Biochemist: The target is an AraC effector-binding domain-containing protein from Bacteroidota.

Target sequence: MNANIEIKEIPTLELAFITQIGHEGLGNAYAKLIQWAAPKGLLKEDSKMATIYHDSFKITDPDKVRMSACLILNEKTEVSGEIGLTTIEKGKFIVGHFEIGIHEFEKSWTGLFIWMNENGYKKAERNPFEIYHNNFNEHPEKIAIVDFYIPIE

Starting minibinder: MRRREDVTAEDLEEAIEEIMEAARGYSIGVVARKFAMFWPRNVKSPEEVLEALREFLEEVREEKRR

Structural biologist: All structures and binding effects here are computed with a model, not measured.

Biochemist: What does I28P+K34M+F35M+L53F do to the binder?

Structural biologist: The starting design has no reliable placement, so the old contacts are unknown. Predicted binding is stronger, and this becomes the parent. On helix 2, P28 meets target H23 and E24, M34 meets target I102 and F136, and M35 meets target Y30, A31 and I34. F53, on helix 3, also covers target A31 and I34. A better hydrophobic fit is plausible, though no single substitution can take the credit.

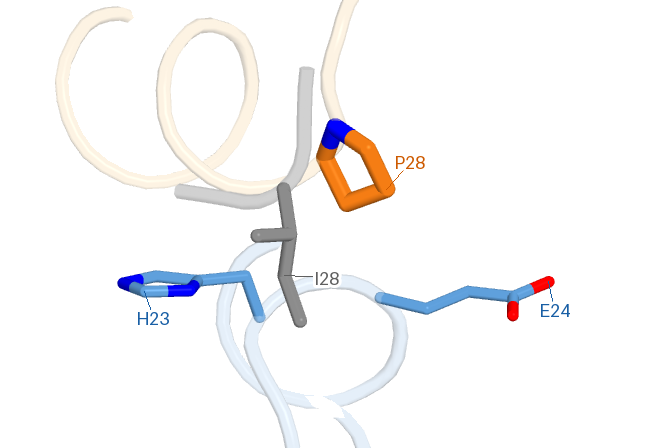
I28P beside target H23 and E24, with the old binder overlaid on the new pose, the old side chain gray, the new one orange and target residues blue. Dashes in these pictures mark polar contacts in a single prediction; some don't hold up in repeat predictions, and the text doesn't count them.

Biochemist: And I16Q+M20A, in helix 1?

Structural biologist: I16 rests on target A31, and M20 on target G27. The candidate ranks about level, so the parent stays. Q16 still touches target A31 and hydrogen-bonds to target Q35, while A20 only grazes target N28. Elsewhere, binder E63 gains a hydrogen bond to target H103, and binder F53 leaves target I34. Gains and losses may cancel.

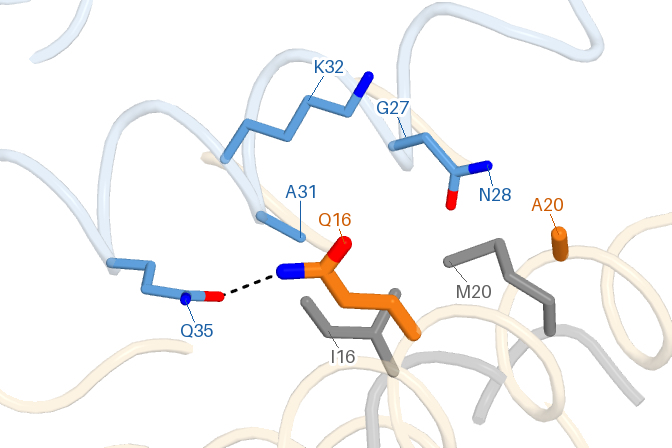
I16Q+M20A with target G27, N28, A31 and Q35.

Biochemist: How about A32W+R33Y, in helix 2?

Structural biologist: A32 lies against target L26. R33 hydrogen-bonds to target Y53, packs against target F105 and Y132, and forms a salt bridge with target E130. Computed binding goes down sharply, and the binder has no dependable pose. Tryptophan may not fit alanine's space, and tyrosine cannot supply the positive charge.

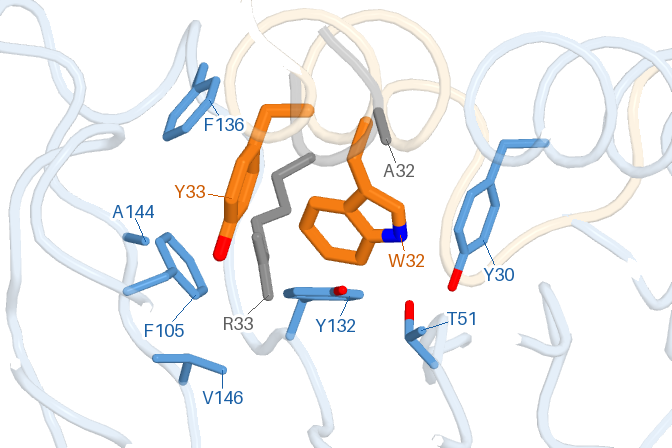
A32W+R33Y overlaid on the parent's pose, near target Y30, F105 and Y132.

Biochemist: What about R33W+N42I?

Structural biologist: R33 has those same partners. N42, in the loop after helix 2, makes a backbone hydrogen bond with target L43 and another hydrogen bond to target E45. The candidate ranks lower, with its placement uncertain. Both substitutions put hydrophobic groups where polar ones have partners, so either could be responsible.

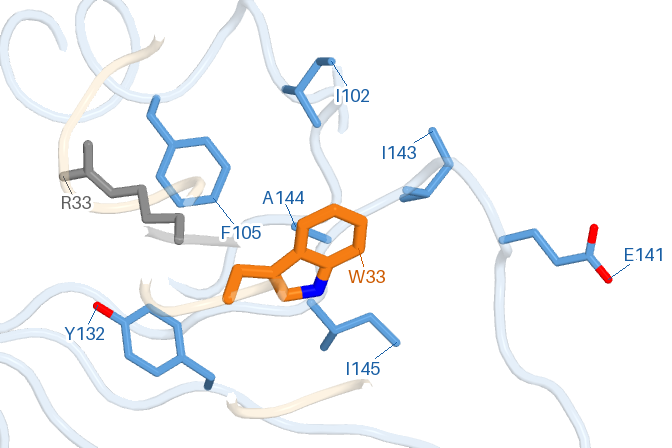
R33W near target I102, F105 and Y132.

Biochemist: Suppose we take M35F+P40L?

Structural biologist: M35 sits against target Y30, A31 and I34, while loop residue P40 only brushes target L43 and N135. Predicted binding is much weaker, and no convincing pose emerges. A rigid ring may fit poorly where methionine can bend, or the loop may need proline's stiffness.

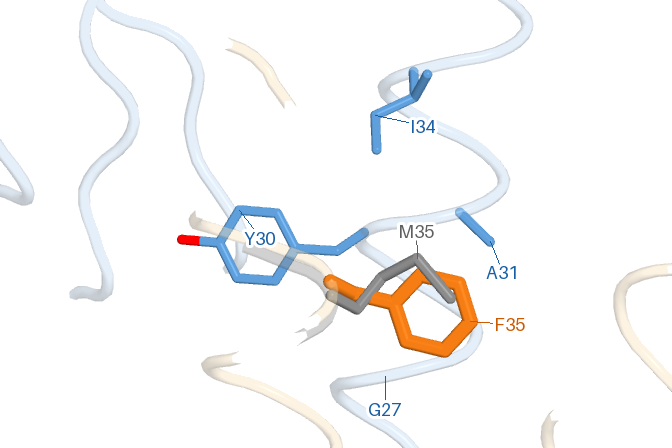
M35F with target G27, Y30, A31 and I34.

Biochemist: Where does M37L+R41E land?

Structural biologist: M37, on helix 2, contacts target Y132, F136 and A144, with a backbone hydrogen bond to that F136. Loop residue R41 lies along target K44 and E45, hydrogen-bonds to the latter's backbone and pairs with target E138. This is predicted to diminish binding, and leaves the pose unresolved. Glutamate would face two acidic residues, and branched leucine may lack methionine's reach.

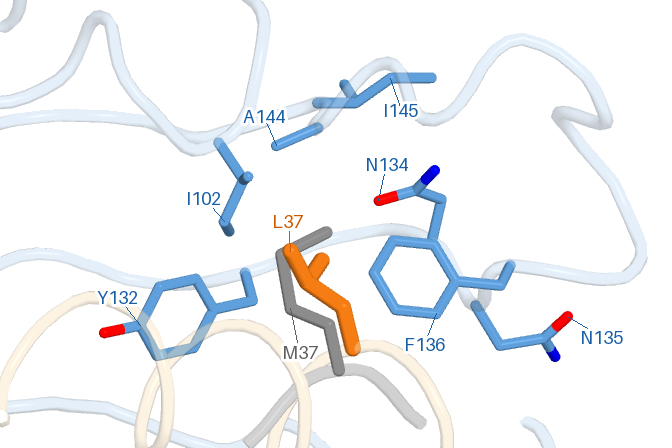
M37L near target Y132, F136 and A144.

Biochemist: What happens with P28I+M35F, which restores two starting residues?

Structural biologist: P28 touches target H23 and E24, and M35 covers the patch around target A31. The candidate ranks far lower and cannot be placed reliably. Both candidates carrying M35F fall steeply, which casts suspicion on phenylalanine there, although neither isolates it.

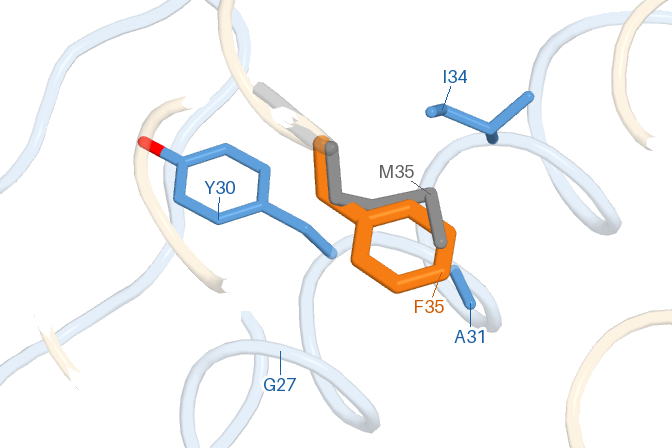
M35F against target Y30, A31 and I34.

Biochemist: And V43P+F53M?

Structural biologist: Loop residue V43 skims target A38 and L43, and F53 packs against target A31 and I34. Computed binding goes down. Binder P43 now rests on target L43, but M53 keeps only target I34. Binder I16 picks up target Q35, while binder R41 loses target K44 and E45. Less coverage at position 53 or a reshaped loop could explain it.

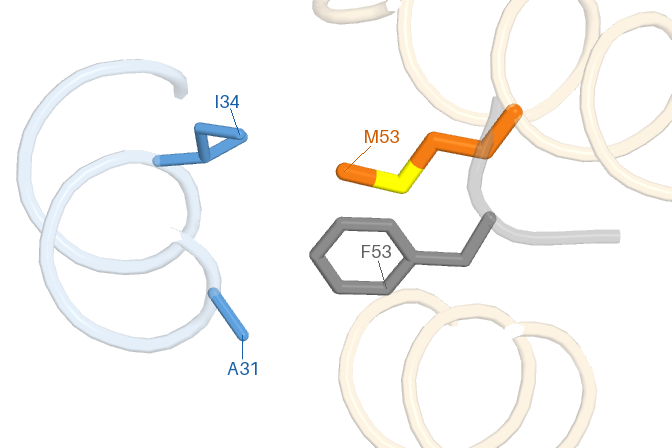
F53M with target A31 and I34.

Biochemist: What comes of R33K+K44F in the binder?

Structural biologist: R33 bridges to target E130 and hydrogen-bonds to target Y53, whereas the binder's loop residue K44 hardly reaches target A38 and P39. Predicted binding is far weaker, with no trustworthy pose. Lysine keeps the charge but lacks arginine's flat, multiply hydrogen-bonding tip. That may matter, though the added phenylalanine could also contribute.

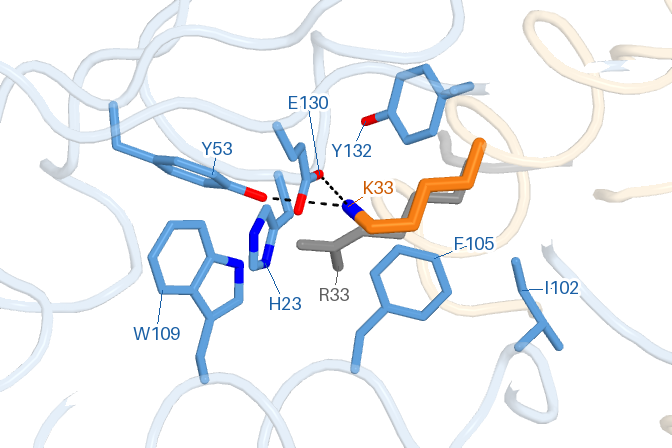
R33K among target Y53, F105, E130 and Y132.

Biochemist: How does L12M+A32S+M37Y+F38L fare?

Structural biologist: L12, on helix 1, touches target Q35, and A32 touches target L26. M37 lies among target Y132, F136 and A144, and neighboring F38 meets target F136 and N137. The set is predicted to diminish binding greatly, and the placement becomes unclear. Three substitutions alter helix 2's contact face, so I cannot single one out.

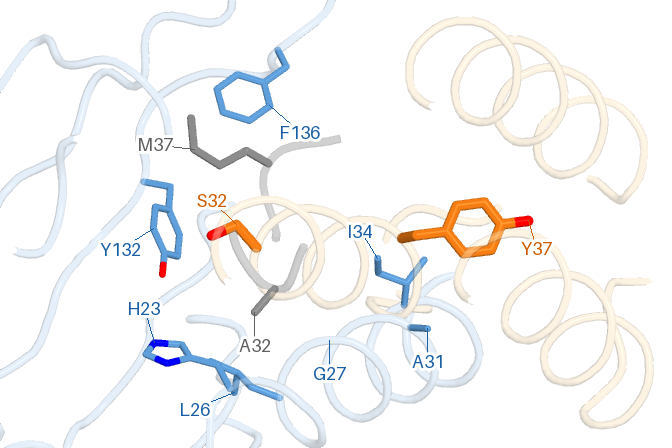
M37Y and A32S overlaid on the parent's pose, near target L26, Y132 and F136.

Biochemist: And binder substitutions P28Y+F38L+R41K+K44L?

Structural biologist: P28 contacts target H23 and E24, F38 contacts target F136 and N137, R41 pairs with target E138, and binder K44 is only lightly engaged. This ranks much lower, without a settled pose. Losing proline near the start of helix 2 or arginine's hydrogen-bonding reach might contribute, but the effects are inseparable.

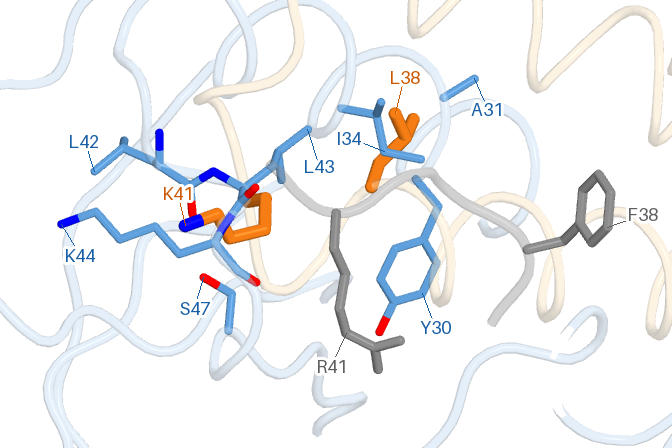
R41K and F38L overlaid on the parent's pose, near target I34, L43 and K44.

Biochemist: What does A9G+A36S do?

Structural biologist: A9, on helix 1, just grazes target Q35. A36, on helix 2, nestles against target Y30 and Y132. Computed binding goes down steeply, and no firm pose remains. Serine may bring an unsatisfied hydroxyl between the rings, and both replacements favor helices less than alanine does.

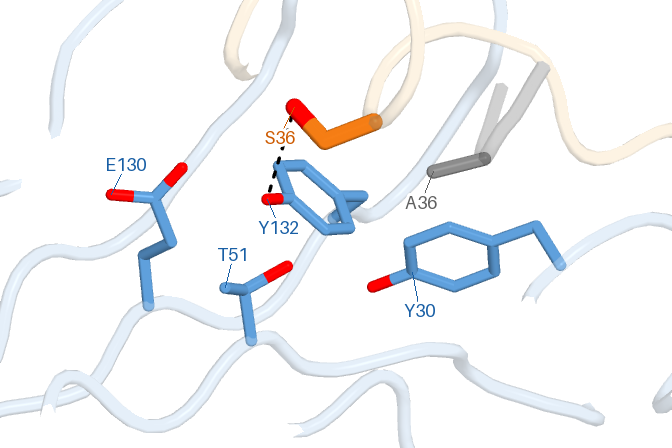
A36S beside target Y30 and Y132.

Biochemist: What about L12I+M37A+N42Y+V43E?

Structural biologist: L12 meets target Q35, M37 occupies the site by target Y132 and F136, N42 hydrogen-bonds with target L43 and E45, and V43 makes only glancing contact. Predicted binding is much weaker, and the model cannot place the binder with confidence. Alanine could leave methionine's site empty, though the other substitutions cloud that reading.

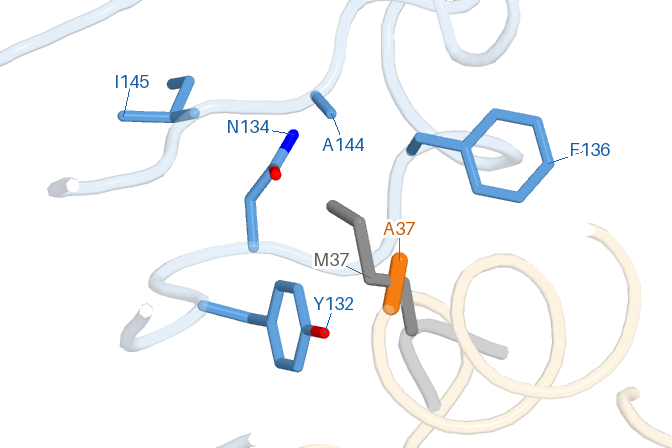
M37A near target Y132, F136 and A144.

Biochemist: How does M1L+G29L turn out?

Structural biologist: M1 has no lasting target contact, and G29, in helix 2, scarcely touches target H23. The pair is predicted to boost binding greatly and becomes the parent. L1 remains unengaged, while L29 packs against target H23 and M67. Binder K44 also gains target G41, and binder R41 slips off target K44. G29L is the likelier cause, since leucine can fill empty space and steady a helix, but it is not tested alone.

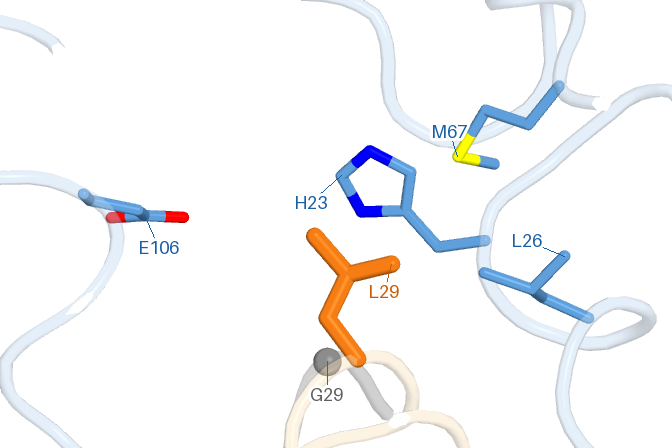
G29L with target H23, L26 and M67.

Biochemist: And M34K+N42K on that parent?

Structural biologist: M34 rests on target I102 and F136, and N42 hydrogen-bonds with target L43 and E45. The candidate ranks far lower. K34 keeps both neighbors, and K42 forms a salt bridge with target E45, but the backbone bond to target L43 disappears. Binder F38 loses target F136, binder K44 loses target G41, and binder E59 loses its salt bridge to target K142. A charge against hydrophobic residues at position 34 may be costly even when contact persists.

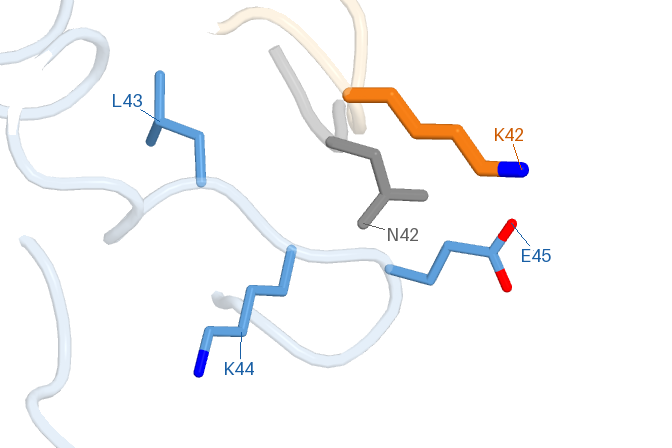
N42K beside target L43, K44 and E45.

Biochemist: What of W39F+N42P?

Structural biologist: W39, at the end of helix 2, spans target I34, L43, S47 and M49, and N42 has its hydrogen bonds to target L43 and E45. Computed binding goes up, and both substitutions are kept. F39 retains only target I34, and P42 barely reaches the target loop. Binder Y26 gains packing and a hydrogen bond with target H103. Binder M37 gains target N134 but loses its backbone bond to target F136, while binder L12 and F38 also shed contacts. The contacts don't clearly explain the gain; perhaps proline stiffens the loop and the smaller ring lets the binder reseat.

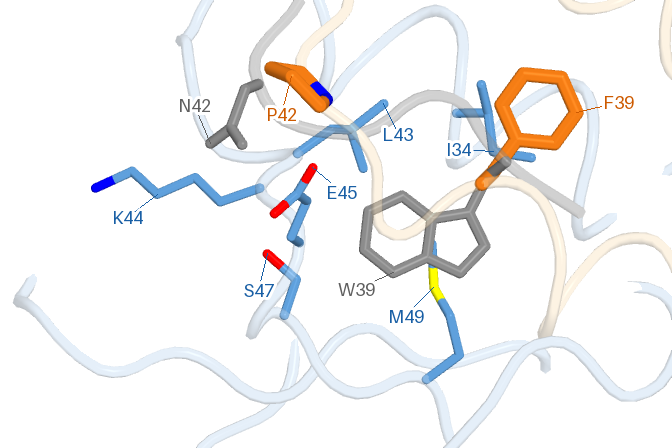
W39F+N42P with target I34, L43, E45 and M49.

Biochemist: Which design stands highest overall?

Structural biologist: That one, combining I28P+K34M+F35M+L53F, M1L+G29L and W39F+N42P. It ranks far above the start and has a confidently predicted interface.

Final sequence: LRRREDVTAEDLEEAIEEIMEAARGYSPLVVARMMAMFFPRPVKSPEEVLEAFREFLEEVREEKRR

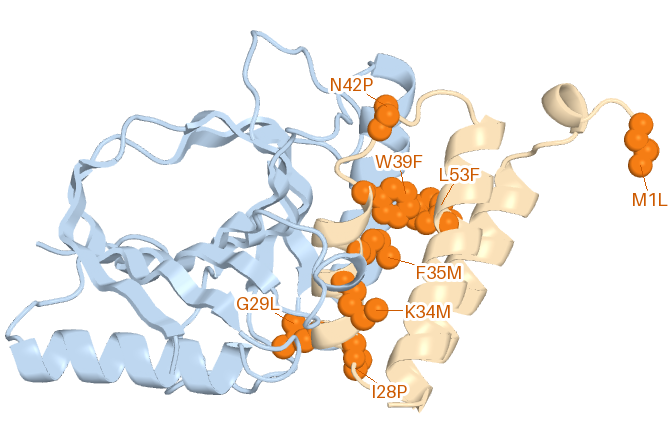
The whole final complex, with the target pale blue, the binder pale orange and side chains that differ from the start as orange spheres.

Biochemist: So what does this target want from a binder?

Structural biologist: The predictions favor a largely hydrophobic helix 2 around one arginine, binder R33, which pairs with target E106 and E130 and hydrogen-bonds to target Y53. They favor proline at binder position 28, leucine at 29 against target H23 and M67, and small alanines at 32 and 36. Flexible methionines suit binder positions 34 and 37, around target F136, and 35, which shares target A31 and I34 with binder F53. Toward the loop, they favor binder F39 with P42, and R41 facing target E138. Binder Y26 and E63 add hydrogen bonds to target H103.

Candidates rank lower when they replace R33, put a charge at binder position 34, phenylalanine at 35 or an acid at 41, or exchange A32, A36 or M37. Since every substitution comes with others, these are inferences about what to avoid.